A protein that binds the PIN family toxin component of a Myxococcota toxin-antitoxin system has to meet a chemically mixed surface. At the site considered here, arginine, serine and histidine side chains lie close to leucines and alanines, so a binder must cover nonpolar groups while still giving the polar ones suitable partners. A helical minibinder of 79 residues was mutated against this site, and each mutant was compared with the running best. All structures and outcomes were predicted computationally, and none was tested by experiment.

Target sequence: MLVVLDTSVLVAAWRSRLGASFELIRLLRAGRFEIAVSVPLVVEYESALLRNMSPGQRPSHVTAFVDYLCRVAHKQDVFFLWRPVLNDPNDDMVVELAMASRASAIITHNLRDFVPAAGLGVRVLAPAQFLLHLQGR

Starting binder: MSLEELRRRYREIKGEFERLRPYLSPEDAEFVREVLEEIERLFREGGSRDTRNDISDYIDYLRLKAEKIKKKVAEEERR

Predicted starting complex, target first:
């Protein structure tokens, strides 16, 4: 199953091992689902993780994690000039990637920011909702 | 999600794990305790978007754990 992870999921997973976002990263490493990325999304991932490091984390840990994501992800070129449909251009690029890669869903902590994406036929799930879907096997 | 709704969900899941206590492994009990303490700390920090997202994420994960434990208990009681 192919999905797009919104940056909020990665940031939450980096802040704490105590939640659904961290468990999703564990399952990604175990090959339980697949992700798509684009160049703009990878740039945002690295920028957001660097801004949101916890005490004891180092920039090299962020770089290594982003390199890992790039290695395992389906790398999707996005050439579509999408008219803004959301309040944040970073969210628009997530929707564009999901449509271009034909991902099954966008996974995000910020469901309200992606409400307009439902009108475009893009499914939006919180991390725990996606975990429940994965466990239904 | 509002802090009021998150507090309601927190009270529900906390009560559920109190009822599940006899069925928890020591490892699960320690993890649950750790998560519940972190949620209480986050409620004291206020209502930033990141804080509310973390609380919601932790509560949702605890719910998944509780459902898994309840399912296992029900299967064992069928002998």
């Amino acid at each position: 199953m192919l999905v797009v992870l919104d940056t909020s999921v990665l940031v939450a997973a980096w802040r704490s091992r105590l939640g659904a976002s961290f468990e999703l990263i564990r399952l990604l490493r175990a090959g339980r689902f697949e992700i798509a990325v684009s160049v703009p999304l990878v740039v945002e991932y690295e920028s957001a993780l660097l801004r949101n490091m916890s005490p004891g984390q180092r920039p090299s840990h962020v770089t290594a994690f982003v390199d890992y994501l790039c290695r395992v992800a389906h790398k999707q070129d996005v050439f579509f000039l999408w008219r803004p449909v959301l309040n944040d251009p970073n969210d628009d690029m997530v929707v564009e990637l999901a449509m271009a890669s034909r991902a099954s869903a966008i996974i995000t902590h910020n469901l309200r920011d992606f409400v307009p994406a439902a009108g475009l036929g893009v499914r939006v799930l919180a991390p725990a909702q996606f975990l429940l879907h994965l466990q239904g096997r | 999600m509002s802090l009021e709704e998150l507090r309601r969900r927190y009270r529900e899941i906390k009560g559920e794990f109190e009822r599940l206590r006899p069925y928890l492994s020591p490892e699960d009990a320690e993890f649950v305790r750790e998560v519940l303490e972190e949620i209480e700390r986050l409620f004291r920090e206020g209502g930033s978007r990141d804080t509310r997202n973390d609380i919601s994420d932790y509560i949702d994960y605890l719910r998944l754990k509780a459902e898994k434990i309840k399912k296992k208990v029900a299967e064992e009681e069928r002998r």

Every mutation was in the binder, whose second and third helices faced the target.

## Mutant 1: E34W

E34, on the binder's second helix, formed a salt bridge with target R17 and lay against L18. The predicted effect of E34W was strongly negative. No reliable bound arrangement emerged, so the cause could only be guessed: the large indole may not have fitted beside the target's loop.

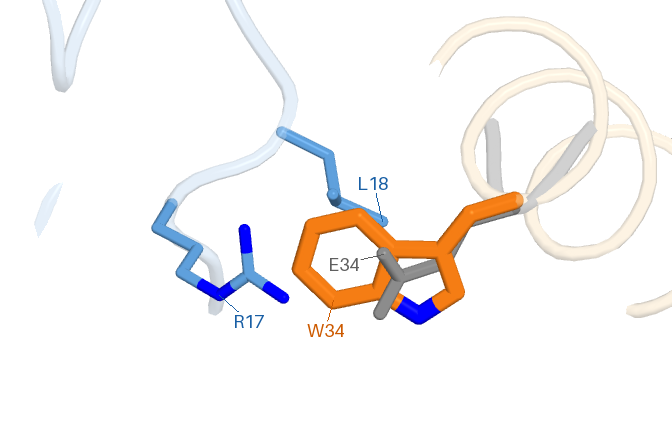
E34W, superimposed on the earlier pose near R17 and L18, with the old side chain in gray, the new one in orange and target residues in blue. These views use one predicted model apiece and draw its polar contacts as dashes; only those that persist from model to model count as bonds in the text.

## Mutant 2: F31Y

On the same helix, F31 rested on target L18. Adding a hydroxyl with F31Y was predicted to be neutral, and the starting design remained the running best. The tyrosine kept the packing and formed a hydrogen bond to the L18 backbone, but binder N53 lost its bond to target N110. Gains and losses may have cancelled.

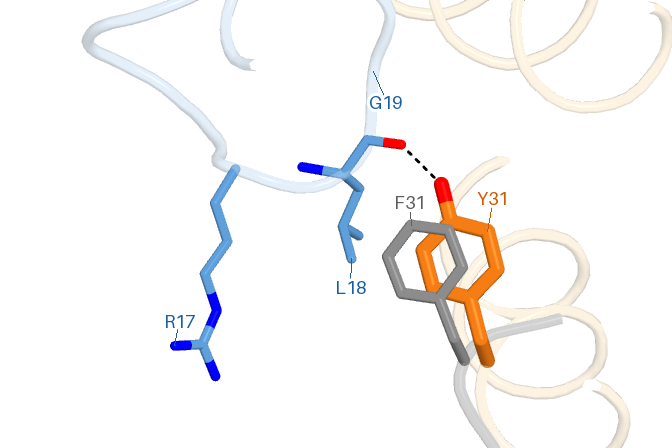
F31Y beside target R17, L18 and G19.

## Mutant 3: K72R

K72, on the third helix, had no lasting contact with the target. K72R was predicted to be neutral and was not kept. The arginine found no partner either, so the exchange presumably left the interface undisturbed.

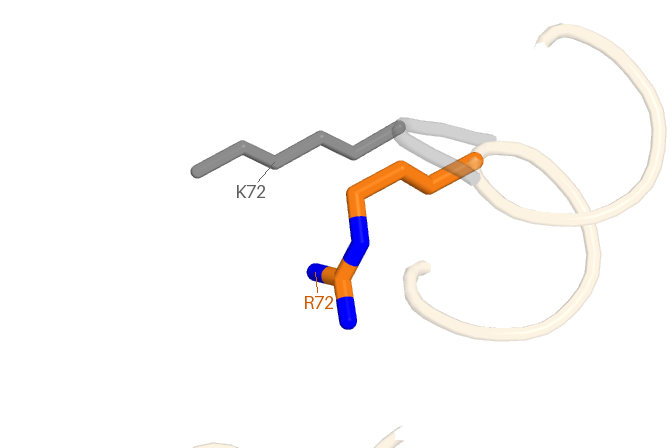
K72R, with no target residue near enough to show.

## Mutant 4: N53Y

N53, on the third helix, lay against target H109 and donated or accepted a hydrogen bond at N110. For N53Y, the predicted effect was negative. The tyrosine touched both residues and still bonded to N110, so the contacts did not explain the setback.

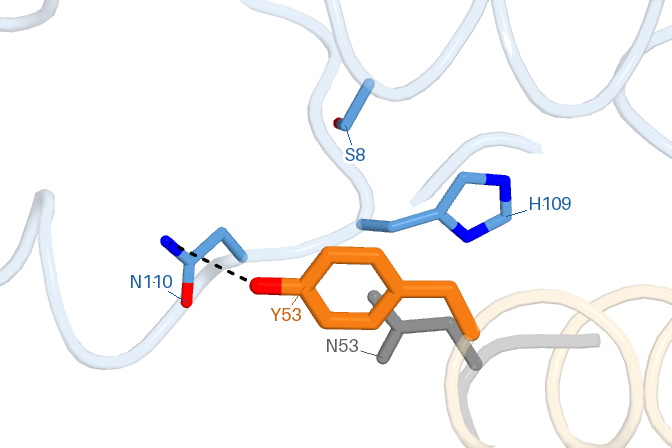
N53Y among target S8, H109 and N110.

## Mutant 5: E77A

Near the binder's C-terminus, E77 made no persistent target contact. E77A left the prediction essentially unchanged and was set aside. The alanine was equally uninvolved, which suggested that the charge here mattered little.

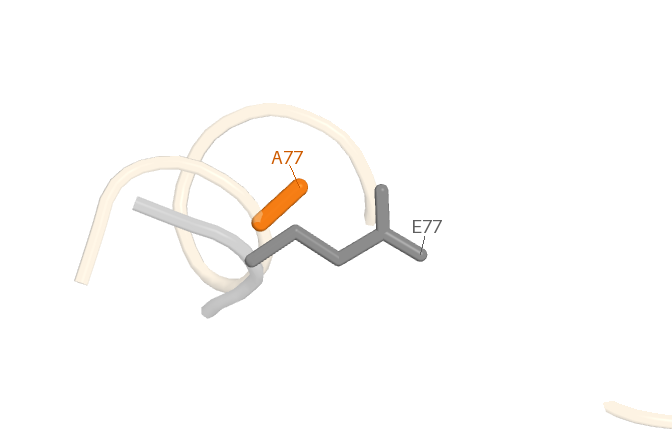
E77A, with no target residue in close range.

## Mutant 6: L64H

L64, on the third helix, sat against a nonpolar patch formed by target A128, L131 and L132. L64H was predicted to be highly deleterious. The mutant could not be placed on the target with confidence. A polar imidazole was probably a poor substitute for leucine on a surface whose side chains offered no hydrogen bonds.

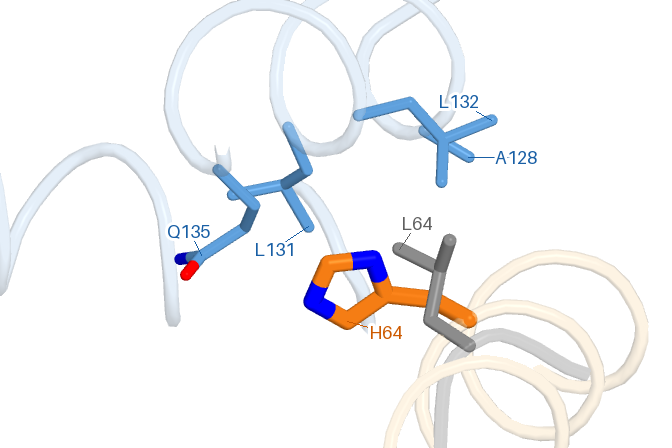
L64H near target A128, L131, L132 and Q135.

## Mutant 7: D50K

D50, early in the third helix, packed against target R15. The charge reversal D50K had a negative predicted effect. The lysine still touched R15, but it brought a positive charge close to the arginine's, and repulsion was the likely cost.

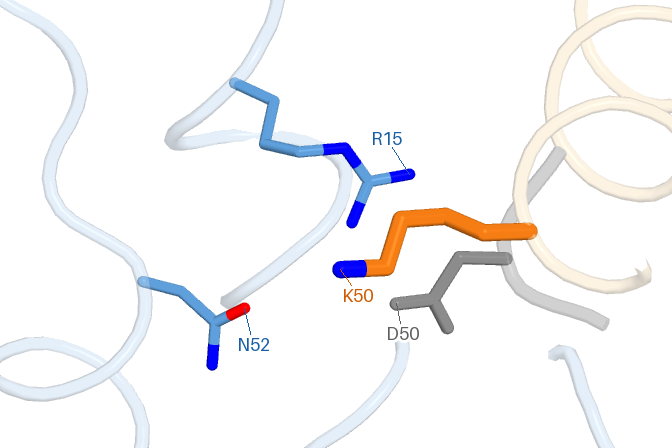
D50K with target R15 and N52.

## Mutant 8: D57T

D57, midway along the third helix, contacted target G19, A20 and H109 and formed hydrogen bonds to the backbone of A20 and S21. D57T was predicted to be strongly deleterious. No dependable complex was obtained. A20 and S21 begin a target helix, where exposed backbone NH groups suit a carboxylate, and a short, uncharged threonine probably could not serve them as well.

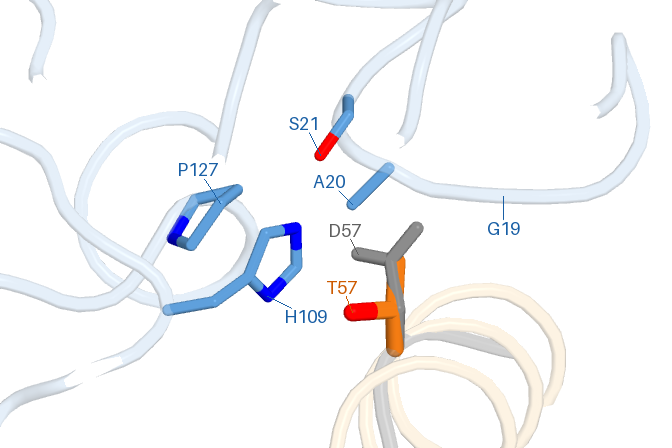
D57T, overlaid on the earlier pose, near target G19, A20, S21, H109 and P127.

## Mutant 9: Y58S

The neighbouring Y58 formed a hydrogen bond with target S16 and covered S16, L18 and G19. The predicted effect of Y58S was large and positive, and this mutant became the running best.

The serine bonded to the L18 backbone, while binder D57 gained a backbone-to-backbone hydrogen bond with A20 and packing against S21. Removing the ring may have let the helix settle closer to the target's loop. Binder F31 lost its contact with L18, E34 its salt bridge with R17, and N53 its bond to N110, so none of these appeared indispensable.

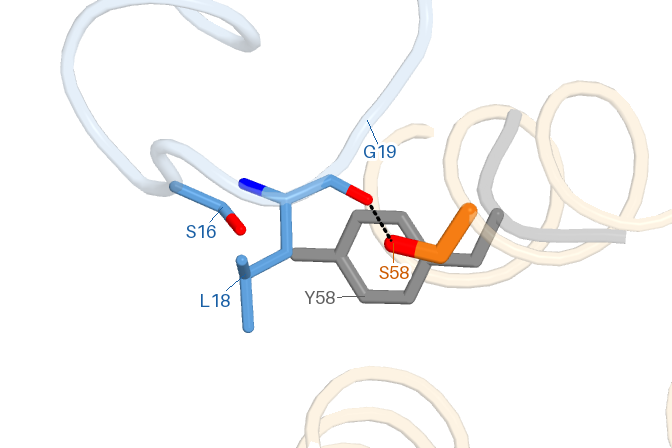
Y58S beside target S16, L18 and G19.

## Mutant 10: K71E

In the new running best, K71, late in the third helix, lay near the like-charged target R137. K71E was predicted to be neutral and was not adopted. The glutamate did form a salt bridge with R137, but an ion pair with the target's terminal residue, probably mobile and well solvated, may have been worth little.

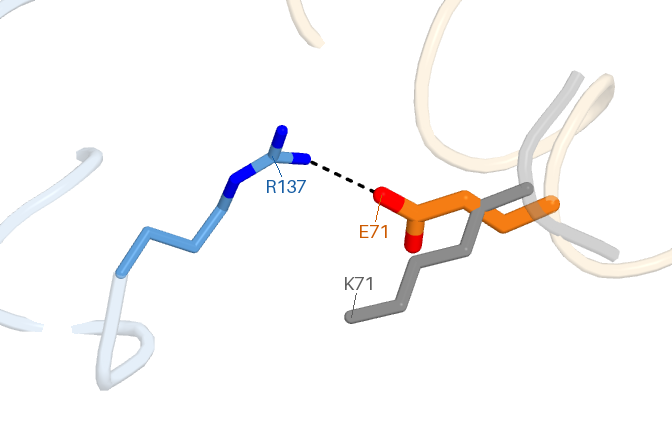
K71E and target R137.

## Mutant 11: D57T with S58 present

D57T was tried again, now that the aspartate also formed hydrogen bonds with the side chains of target S21 and H109. Its predicted effect was strongly negative here too. The complex again lacked a credible arrangement, suggesting that the smaller neighbour had not relieved the need for a carboxylate.

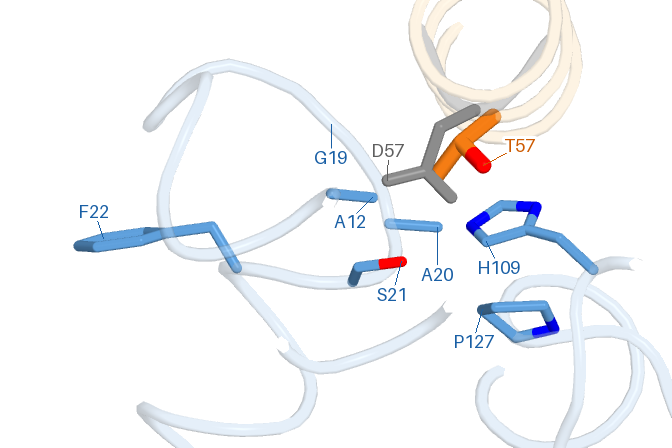
D57T, superimposed on the earlier pose, with nearby target residues including G19, A20, S21 and H109.

## Mutant 12: K68L

K68, a helical turn beyond L64, had no regular partner on the target. K68L was predicted to be deleterious. The leucine only grazed target Q135, and binder L64 lost contact with A128. The added hydrophobic group apparently found little to cover and may have disturbed the existing packing.

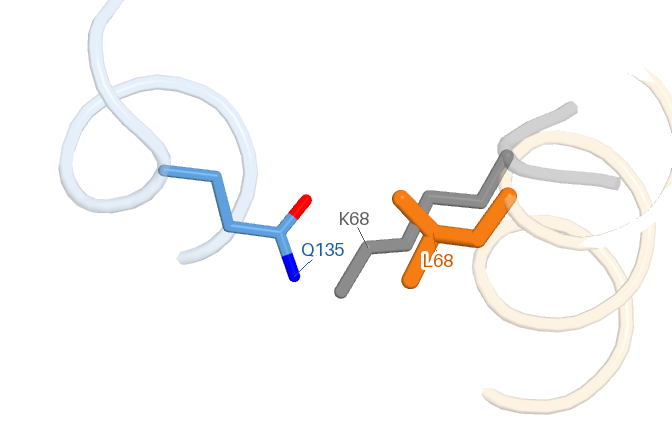
K68L near target Q135.

## Mutant 13: D54Y

D54, on the third helix, packed against target R15 and formed a salt bridge with it. D54Y had a large negative predicted effect. The tyrosine reached V11, A12 and R15, while binder D57 lost its hydrogen bond to H109 and S58 its bond to L18. The rigid ring may have been too bulky for this space.

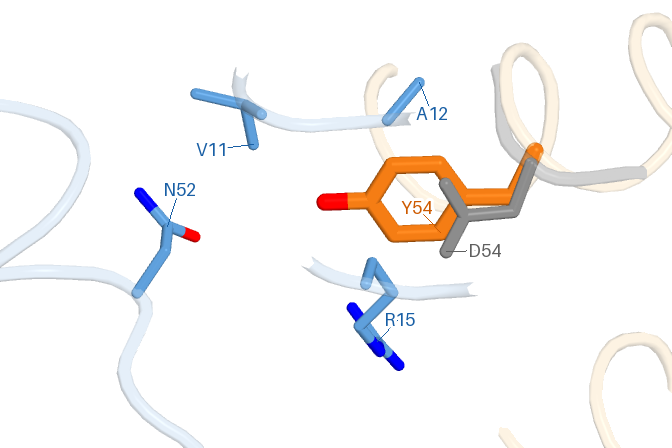
D54Y among target V11, A12, R15 and N52.

## Mutant 14: D57N

D57N replaced the carboxylate that bonded to target A20, S21 and H109 with an amide of nearly the same shape. The mutation was predicted to be highly deleterious. With no trustworthy pose, its contacts could not be read, but so small a change in shape pointed to the charge, or to the need for both oxygens as hydrogen-bond acceptors.

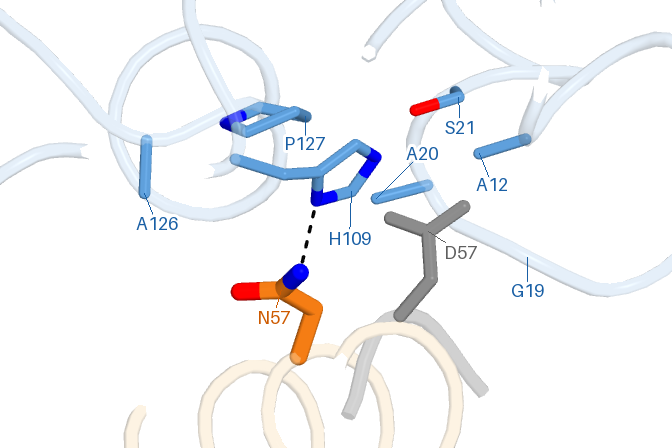
D57N, overlaid on the earlier pose, with surrounding target residues including G19, A20, S21 and H109.

## Mutant 15: T51G

T51, on the third helix, formed a hydrogen bond with target R15. The predicted effect of T51G was negligible, and the running best stood. The glycine scarcely reached R15, and binder E34 regained its salt bridge with R17. Either the threonine's bond contributed little or the salt bridge compensated.

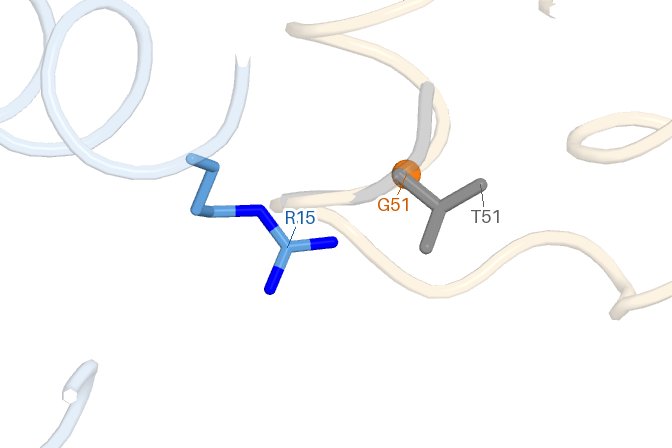
T51G beside target R15.

## Mutant 16: D57Y

D57Y put an aromatic ring where the aspartate had nestled against target G19, A20, S21 and H109. Strongly negative was again the predicted effect. No well-defined complex formed in the prediction. Like threonine and asparagine, tyrosine lacked the carboxylate, and its size probably added to the difficulty.

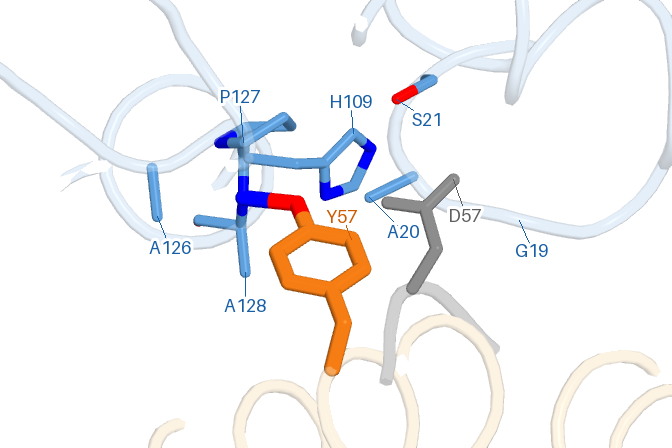
D57Y, laid over the earlier pose, with target residues including G19, A20, S21, H109 and P127.

## Mutant 17: D54L

D54L exchanged the aspartate paired with target R15 for an aliphatic side chain. It was predicted to be beneficial and was carried forward with Y58S.

The leucine packed against A12, R15 and S16, and binder F31 returned to L18. The hydrogen bonds that D57 and S58 had lost with D54Y were lost here too, as was the salt bridge, so those losses alone could not explain the tyrosine's result. Size and shape were the likelier difference: leucine could cover A12 and the hydrocarbon portion of R15 without a ring's bulk.

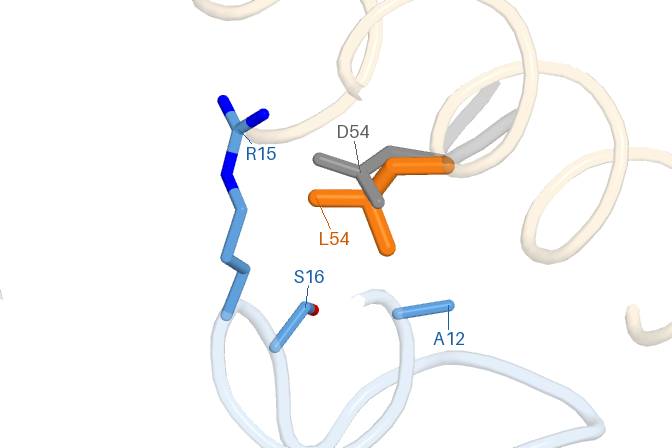
D54L with target A12, R15 and S16.

## Mutant 18: V35A

V35, on the second helix, packed against target L18. For V35A the predicted effect was positive, making this the running best. The alanine made only glancing contact with L18, but binder E38 gained a hydrogen bond to S16. The smaller side chain may have allowed this helix to approach the loop more closely.

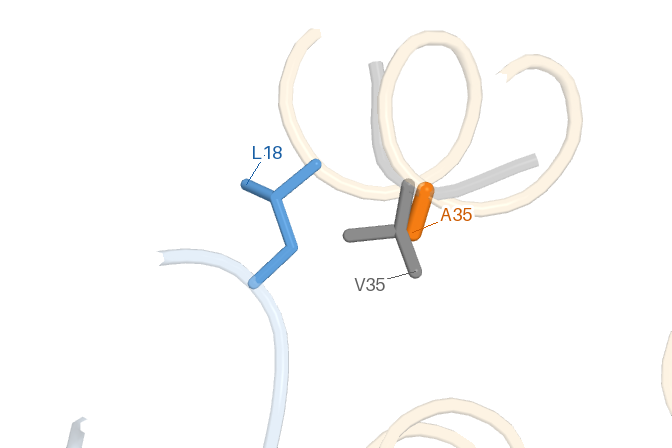
V35A next to target L18.

## The design and its site

The best design overall was V35A/D54L/Y58S. Its predicted improvement over the start was large, and its interface was modelled with confidence.

Final binder: MSLEELRRRYREIKGEFERLRPYLSPEDAEFVREALEEIERLFREGGSRDTRNLISDSIDYLRLKAEKIKKKVAEEERR

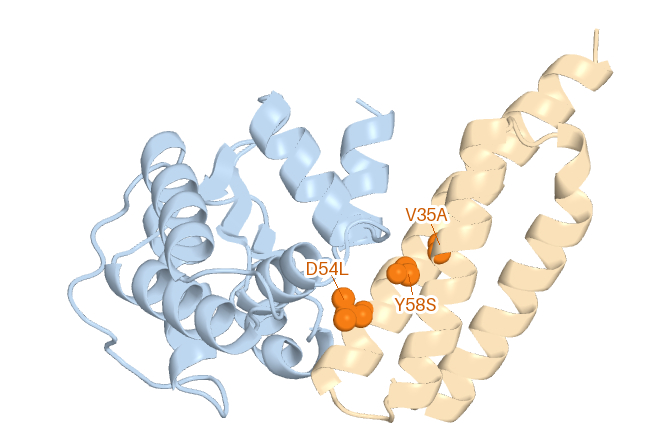
The final complex, with the target in pale blue, the binder in pale orange and the side chains that differ from the start as orange spheres.

The predictions favored an interface carried mainly by the binder's third helix. They were strictest about aspartate at 57, facing the backbone of target A20 and S21, where threonine, asparagine and tyrosine were all strongly deleterious. Leucine was preferred to histidine at 64, against target A128, L131 and L132. Nearby, binder Y61 covered G19, A20, E23 and L131, and R49 paired with D113, although neither position was varied.

Around the target segment from R15 to G19, the predictions favored modest side chains: leucine at 54, serine at 58 and alanine at 35. Binder F31 and E38 flanked L18, and E45 supplied a salt bridge to R15 in the final model. Asparagine was preferred to tyrosine at 53, beside target H109 and N110.

The changes to avoid, according to the predictions, were large rings at 34, 54 and 58, a positive charge at 50 next to target R15, and leucine at 68. Changes at 71, 72 and 77 made little difference. Overall, the predictions favored a precisely placed carboxylate, nonpolar cover for the nonpolar patches, and neighbours small enough to let both sit close to the target.